Reading an antibody interface, swap by swap

A tryptophan sits on a loop of our target, an M67 family peptidase from an Anaerolineae bacterium, offering a broad ring and a hydrogen-bond donor. What should an antibody Fv place around it? Everything said here about structures and binding comes from computed predictions, with nothing measured.

The target: MRSSRGIAVLIAEEKLEAIFEHARKAYPHECLGFLVGRFSGEGEVKDVRPARNLMEGTHDRYEMDPQDYLRLEEEIAGSGLEIVGFYHSHPDGQPCPSSFDLERAWEEYFYLIVSVRGGEEVEARLWRMERGGGGFREEEMNVGQS

The starting Fv: VH: EVQLQESGPSLVKPSQTLSLTCSVTGDSITNHDWSWIRKFPGNKLEYMGYISFPGRTGYHPSLKSRISITRDTSKNQHYLQLSSVTTEDTATYYCANLYNGYWGEGTLVTVSA VL: DIVLTQSPATLSVTPGDSVSLSCRASQSVFELLHWYQQKSHESPRLLIKYASTLESGIPSRFSGSGSGTDFTLSINSVETEDFGMYFCQQRLNQRWTFGGGTKLEIK

The predicted pose of the binder on its target:
């Protein structure tokens, strides 16, 4: 049993649905995007932003354009928000980190991974890369109305 | 084409701080993650740490108390600092973009009294 | 740290021989294993990505196989320019480590 005091990330239902729609539209390819919010307290996702996947045309990988990240970071500077993580999809796969996700993940960021089965059926799980090379830990999402 | 060149002193005394510069041409350092690796006498390679394109760092735990990787995006350079060196830090130091397999030429640093 | 054990430490061969170099990981690294060549006085050169993907510009006599803990670099019909050091590198969780290397030398 995971500690009941683990970080639970708050995300509005409408933001999660936007991620799901992006994942469906990208099927059979992986989609990619940013989670914008706050790390403080329980953690909160306030906005989600689609990003271009530079590995467009593959089914099992994604690659972020570094300039998309930096442009978003500049856009939100001074707002009190920051990039807290990323989302991507696994077409016909599991909502769990792949080996390529394990290679690429940055410590402390949240990773929301969406399974899209047959282009329609979605399931998401939230993960966080532990410091010191400990791998991904699954995190709890609290999905709310905004 | 992306090119990397290490520079810095070739001789450092024990207990001092080793400081190296990686100069990058052919692309912006904000487009990639960059790493430092060293090769000891006897051909053992050791990964030291990275600086990501937004500027976040990660260090090998064995070096974490002594290592700092920083950058200056206006000069398109990143830097290695390793404090409290001993003769066991004698090695050839490389900067690299390990995702694309690009390495600098390497620079030998000897730590000797 | 994930330890990568390369064997043999030294491999003495005649040009034209075919050889296999072993890299064994202390725990699964999936396919996140790269192979490098380093000749005297040169920087490491990436040969194989992700266990089996040949890097652009690398001769087809090089190939890689394996996953999990056991990996092999194969050179079909060694050429004189192939002599040097070969290193494997694992890339799991950004705690990258290298093997101790195999020296490929002329017999």
């Amino acid at each position: 049993m995971r500690s009941s005091r683990g970080i639970a990330v708050l995300i509005a239902e409408e933001k999660l649905e936007a991620i799901f729609e992006h994942a469906r539209k990208a099927y059979p390819h992986e989609c990619l995007g940013f989670l914008v919010g706050r790390f403080s307290g329980e953690g909160e996702v306030k906005d989600v932003r689609p990003a271009r996947n530079l590995m467009e045309g593959t089914h099992d990988r994604y690659e972020m354009d570094p300039q998309d990240y930096l442009r978003l970071e500049e856009e939100i500077a001074g707002s009190g928000l920051e990039i807290v993580g990323f989302y991507h999809s696994h077409p016909d796969g599991q909502p769990c980190p792949s080996s390529f996700d394990l290679e690429r993940a940055w410590e402390e960021y949240f990773y929301l991974i969406v399974s899209v089965r047959g282009g329609e059926e979605v399931e998401a799980r939230l993960w966080r890369m532990e410091r010191g090379g400990g791998g991904f830990r699954e995190e709890e999402m609290n999905v709310g109305q905004s | 084409e992306v090119q990397l060149q290490e520079s810095g002193p070739s001789l450092v005394k024990p207990s001092q701080t080793l400081s190296l510069t990686c100069s990058v041409t052919g692309d912006s350092i904000t487009n990639h993650d960059w790493s430092w690796i060293r090769k000891f006498p006897g051909n053992k390679l050791e990964y030291m740490g990275y600086i990501s394109f937004p500027g976040r760092t990660g260090y090998h735990p064995s070096l974490k108390s002594r290592i700092s990787i920083t950058r200056d995006t206006s000069k398109n350079q990143h830097y290695l600092q390793l404090s409290s060196v001993t003769t066991e830090d004698t090695a050839t130091y490389y900067c690299a973009n390990l995702y694309n397999g690009y390495w600098g030429e390497g620079t030998l640093v000897t730590v000797s009294a | 740290d994930i330890v990568l054990t390369q064997s043999p430490a030294t491999l003495s061969v005649t040009p034209g021989d075919s050889v296999s170099l072993s890299c064994r990981a202390s725990q699964s690294v999936f396919e996140l294993l790269h192979w490098y060549q380093q000749k005297s006085h040169e920087s490491p050169r990436l040969l194989i990505k992700y266990a089996s993907t040949l890097e652009s510009g690398i001769p087809s006599r090089f190939s890689g196989s394996g996953s999990g803990t056991d990996f092999t670099l194969s050179i079909n019909s060694v050429e004189t320019e192939d002599f040097g050091m070969y290193f494997c590198q694992q890339r799991l969780n950004q705690r990258w480590t290298f093997g101790g290397g195999t020296k490929l030398e002329i017999k």

Numbering runs sequentially along each chain. Antibody residues are marked heavy or light, and all others belong to the target. Each candidate is compared with the parent sequence, the best design up to that point.

Does swapping heavy Phe53 to Leu and light Tyr50 to Val make the association less stable? Prediction: yes, far less stable. In the parent, heavy Phe53 in CDR-H2 lies against Met64, Pro66, Tyr69, Leu70 and Trp106, while light Tyr50 in CDR-L2 touches Phe100 and hydrogen-bonds to Glu103. The candidate yields no reliable pose. Losing two rings probably strips away too much, but we cannot apportion the blame.

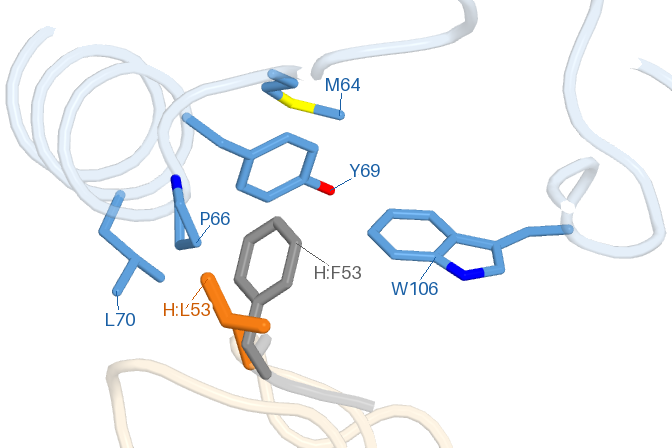
Heavy Phe53 to Leu, overlaid on the parent's pose near Tyr69, Leu70 and Trp106, with the old side chain gray, the new one orange and target residues blue. In every panel, a dashed line is a polar contact in that particular model; some don't hold up in repeat predictions, and the text doesn't count them.

Is light Asn93 to Gly likely to hurt the interaction? Prediction: yes, severely. This CDR-L3 asparagine touches Gly133 and makes a backbone-to-backbone hydrogen bond with Leu102. With glycine, the model finds no convincing placement. Glycine keeps those backbone atoms, so the cause may be a looser loop or the missing side chain.

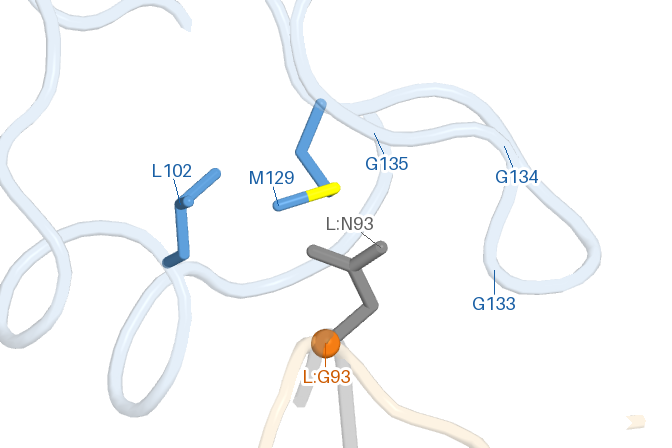
Light Asn93 to Gly, overlaid on the parent's pose near Leu102 and Gly133.

Do heavy Arg56 to Lys and light Phe30 to Gly make this a weaker binder? Prediction: no, binding is about unchanged. The CDR-H2 arginine packs against and hydrogen-bonds to Tyr109, whereas lysine only grazes it and Tyr69. In CDR-L1, the phenylalanine covers Ser99 and Leu102, while glycine just brushes Ser99. Light Asn93 also loses its backbone bond. The contacts do not explain why this costs so little, and the parent stays.

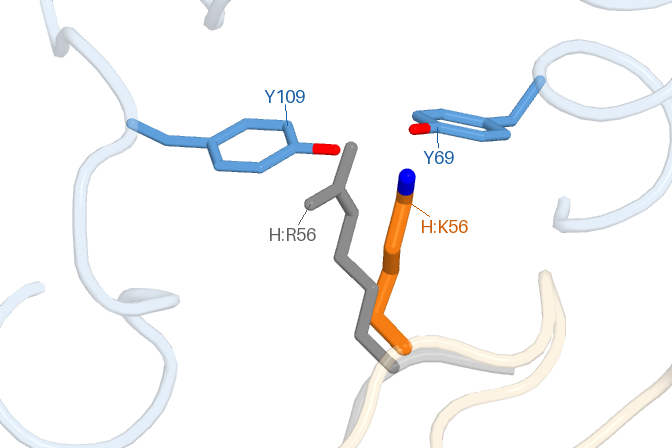
Heavy Arg56 to Lys, beside Tyr69 and Tyr109.

Is a candidate with heavy Thr30 to Met and light Leu92 to Tyr worth pursuing? Prediction: no, it binds worse. Heavy position 30 in CDR-H1 still meets Leu70, and light position 92 in CDR-L3 still meets Leu102, so the extra bulk finds no new partner. Light Asn93 again loses its backbone bond, but the previous candidate tolerated that, leaving the cause unclear.

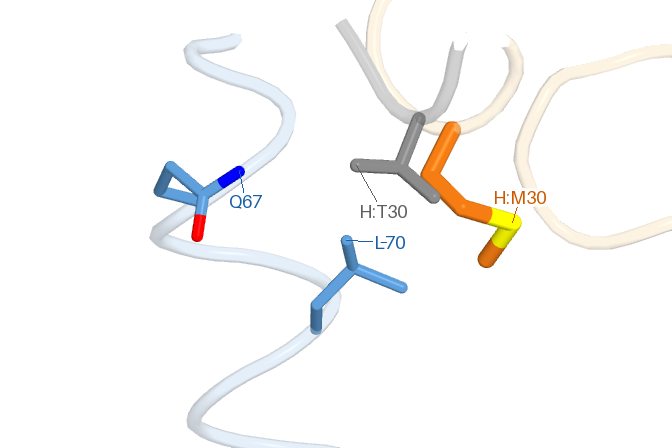
Heavy Thr30 to Met, beside Gln67 and Leu70.

Is heavy Pro54 to Phe likely to make the antibody stickier? Prediction: yes, likely stickier. Proline in CDR-H2 touches Tyr69 and Trp106. Phenylalanine keeps both and reaches Tyr109, while the heavy Thr30 backbone gains a hydrogen bond to Gln67. A flat, nonpolar ring plausibly fills this aromatic corner better. This becomes the parent sequence.

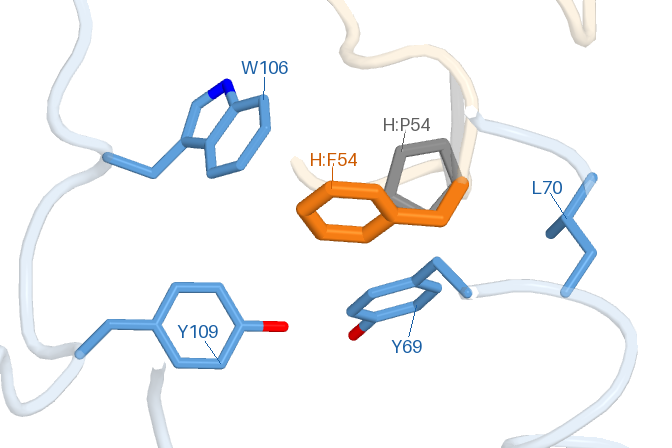
Heavy Pro54 to Phe, among Tyr69, Trp106 and Tyr109.

Does binding get worse or better with light His34 to Ser? Prediction: most likely neither. The CDR-L1 histidine only skims Glu103, and serine makes no lasting contact, so there seems little to lose. We keep histidine.

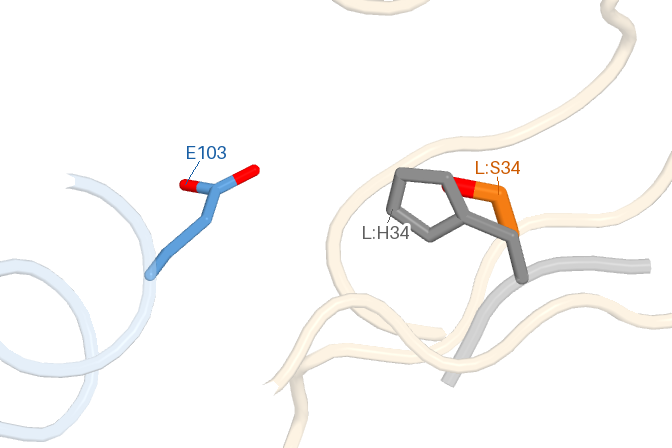
Light His34 to Ser, near Glu103.

Do heavy Gly58 to Ser and light Tyr50 to His destabilize the complex? Prediction: no, it becomes more stable. Glycine in CDR-H2 has no steady partner, but serine hydrogen-bonds to Glu107. Histidine preserves the tyrosine's packing and hydrogen bond with Glu103 and also touches Phe100 in this model. Both side chains can donate hydrogen bonds to acids, and either could drive the gain. Both are carried forward.

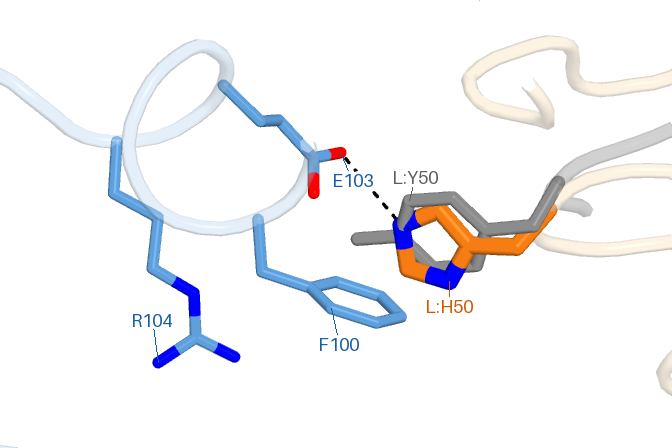
Light Tyr50 to His, beside Phe100, Glu103 and Arg104.

Would heavy Arg56 to Lys, on its own, harm the interaction? Prediction: no, it probably stays the same. Packing on Tyr109 gives way to a hydrogen bond with the Glu107 backbone, and light Asn93 picks up Met129. The trade looks even, and arginine remains.

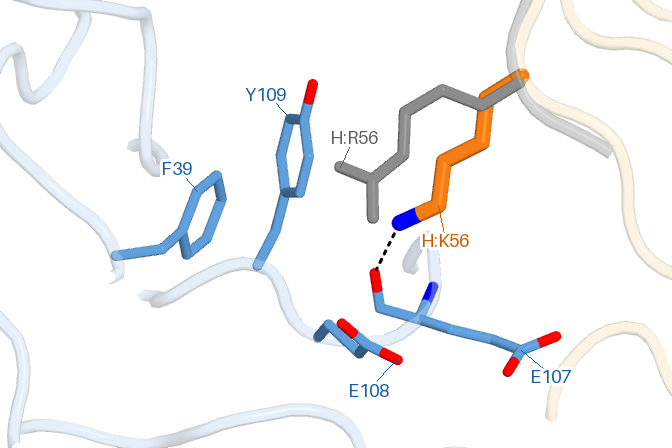
Heavy Arg56 to Lys, near Glu107 and Tyr109.

Does heavy Phe54 to Tyr weaken the binder? Prediction: yes, greatly. The ring still meets Tyr69, Trp106 and Tyr109, but two hydrogen bonds disappear: heavy Asp33 to Trp106, and heavy Ser58 to Glu107. Perhaps the added hydroxyl fits poorly in this corner and shifts the neighbouring loops.

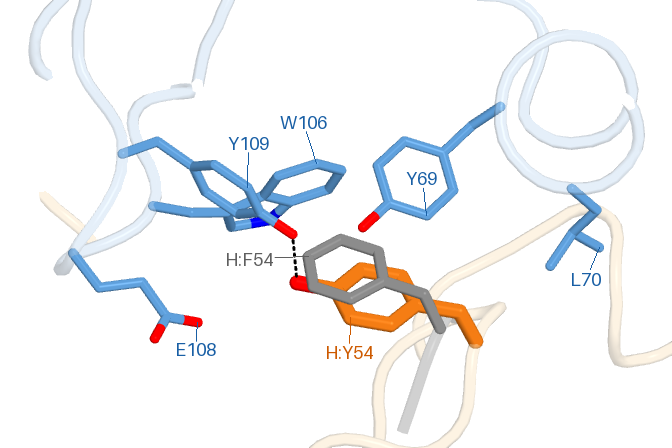
Heavy Phe54 to Tyr, among Tyr69, Trp106 and Tyr109.

Is heavy Leu98 to Gln worth pursuing? Prediction: yes, it binds better. Neither residue at this CDR-H3 position holds a contact with the target. Yet heavy Arg56 gains a salt bridge to Glu82, and light Gln94 now rests against Arg104. The effect is presumably indirect, perhaps through how the loops settle. Glutamine joins the parent sequence.

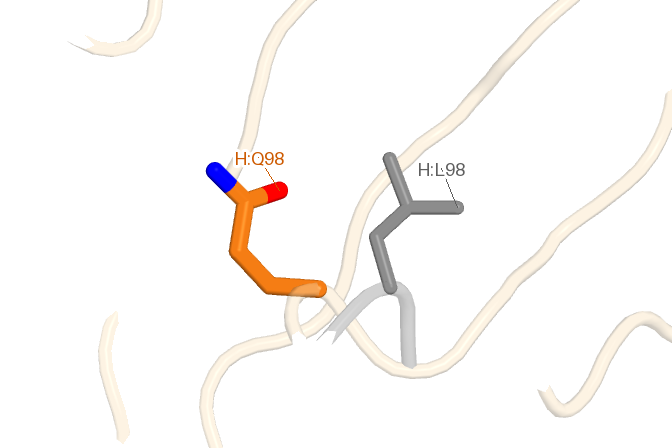
Heavy Leu98 to Gln, with no target residue close enough to draw.

Will heavy Tyr50 to Asn give a stickier antibody? Prediction: no, likely less sticky. The CDR-H2 tyrosine lies against Trp106, which asparagine scarcely reaches. Heavy Asp33 and heavy Phe53 lose Trp106 too. New contacts from heavy Arg56 to Trp106 and Glu107, and from heavy Phe53 to Met64, apparently cannot compensate. The large ring may help seat the tryptophan.

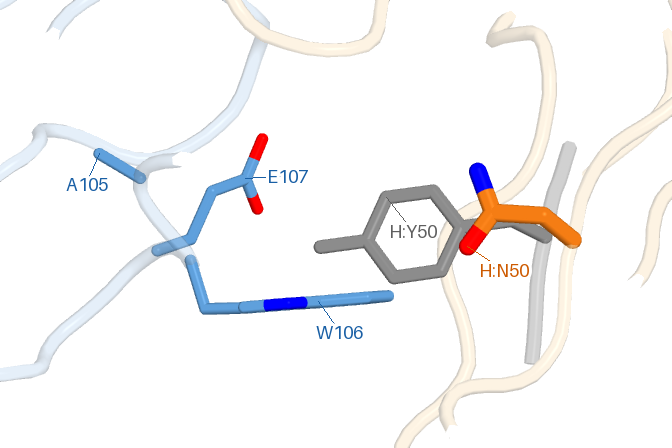
Heavy Tyr50 to Asn, beside Ala105, Trp106 and Glu107.

Which way does binding move with heavy Phe53 to Trp? Prediction: worse, most likely. The larger ring keeps Pro66, Tyr69 and Trp106 but exchanges Leu70 for Met64, and heavy Thr30 loses a hydrogen bond to Gln67. Phenylalanine seems the better size for this patch.

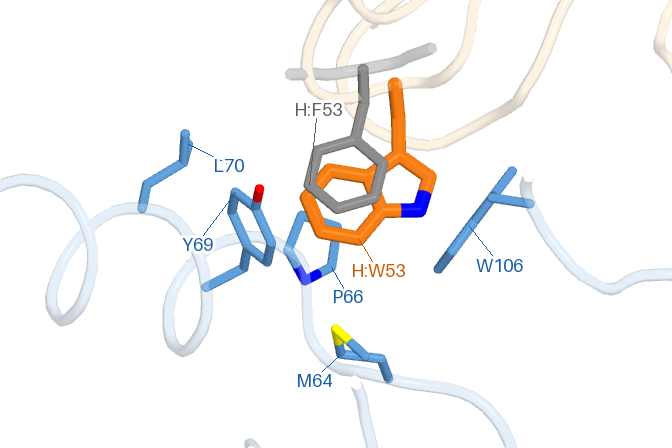
Heavy Phe53 to Trp, among Met64, Pro66, Tyr69, Leu70 and Trp106.

Do heavy Thr30 to Ile and heavy Arg56 to Lys make the association less stable? Prediction: no, stability is about the same. Isoleucine retains Leu70 but drops the threonine's hydrogen bonds to Gln67. Lysine gives up the Glu82 salt bridge and hardly meets Tyr109. Bonds from heavy Asn31 to Gln67 and light Asn93 to Gly133 also go. These losses leave the even result unexplained, and the parent stands.

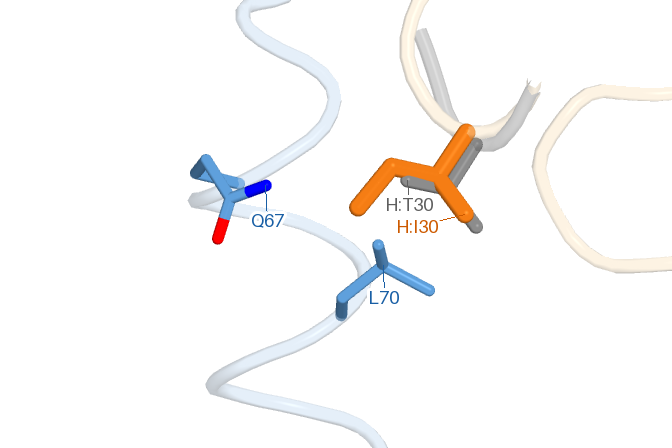
Heavy Thr30 to Ile, beside Gln67 and Leu70.

Are heavy Tyr50 to Ile and light Gln94 to Ser likely to hurt the interaction? Prediction: yes, they likely do. Isoleucine still touches Trp106, but heavy Asp33 loses its bond to that ring, heavy Phe53 slips off it, and the Glu82 salt bridge breaks. The CDR-L3 glutamine hydrogen-bonds to the backbone of Arg104 and Ala105, whereas the shorter serine merely grazes Glu107. Contacts gained with Met64, Phe100 and Glu103 seem insufficient, and either swap could be responsible.

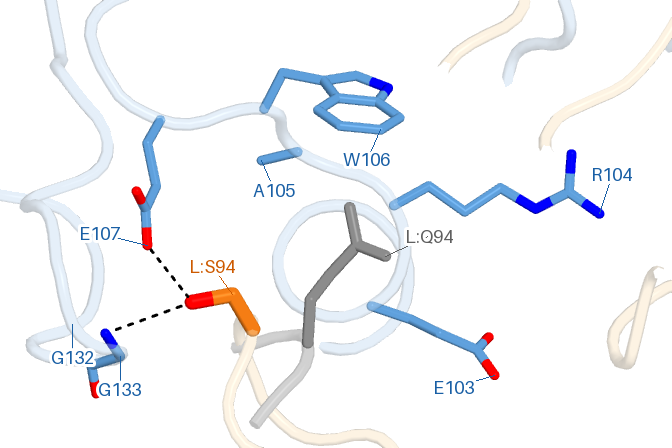
Light Gln94 to Ser, near Arg104, Ala105 and Glu107.

Does heavy Asp33 to Tyr make a weaker binder? Prediction: yes, much weaker. The CDR-H1 aspartate both touches and hydrogen-bonds to Trp106, while tyrosine only packs there. Links to Glu82 and Gly135 vanish, as does the heavy Ser58 bond to Glu107, although light Arg95 gains a salt bridge to that glutamate. A compact acceptor probably suits the tryptophan's ring NH better than more bulk.

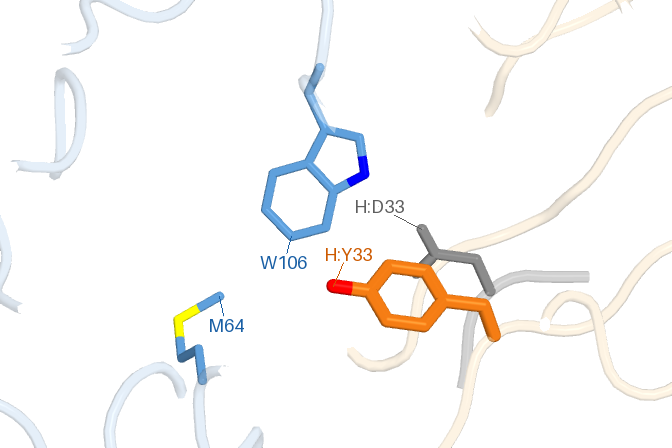
Heavy Asp33 to Tyr, beside Met64 and Trp106.

Is light Arg91 to Tyr worth pursuing? Prediction: no, it binds worse. Both residues at this CDR-L3 position lie against Glu103, but only arginine forms a salt bridge. Losing that charge pairing likely outweighs the contact heavy Phe53 gains with Met64.

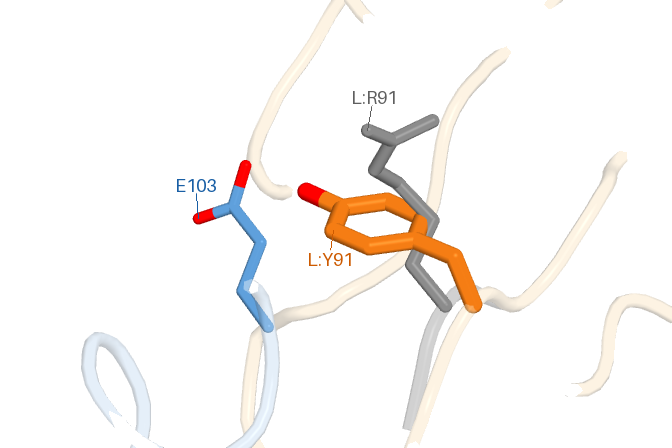
Light Arg91 to Tyr, beside Glu103.

The best design therefore carries heavy Pro54 to Phe, heavy Gly58 to Ser, heavy Leu98 to Gln and light Tyr50 to His. It is predicted to bind far better than the start, with a confidently modelled interface.

Its sequence: VH: EVQLQESGPSLVKPSQTLSLTCSVTGDSITNHDWSWIRKFPGNKLEYMGYISFFGRTSYHPSLKSRISITRDTSKNQHYLQLSSVTTEDTATYYCANQYNGYWGEGTLVTVSA VL: DIVLTQSPATLSVTPGDSVSLSCRASQSVFELLHWYQQKSHESPRLLIKHASTLESGIPSRFSGSGSGTDFTLSINSVETEDFGMYFCQQRLNQRWTFGGGTKLEIK

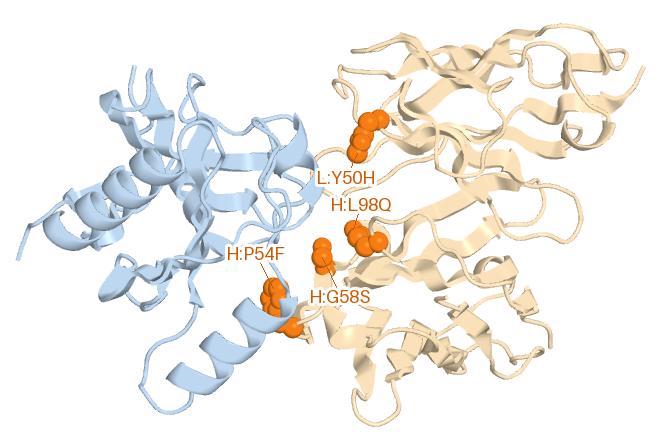
The whole final complex, with the target pale blue, the antibody pale orange and the changed side chains as orange spheres.

So what does this target want? The predictions favor surrounding Trp106 and its nonpolar neighbours with heavy Tyr50, heavy Phe53 and heavy Phe54, plus a small hydrogen-bond acceptor at heavy 33. They favor a positive charge at light 91 facing Glu103, and asparagine at light 93 beside Leu102 and Gly133. Donors at light 50 and heavy 58 are supported as a pair, and glutamine at heavy 98 appears to help from a distance. Light Gln94 is worth keeping for its reach to the target backbone, though it is never tested alone. Heavy 56 accepts arginine or lysine, and light 34 histidine or serine. The models argue against tryptophan at heavy 53, tyrosine at heavy 33, heavy 54 or light 91, shrinking heavy Tyr50, and glycine at light 93.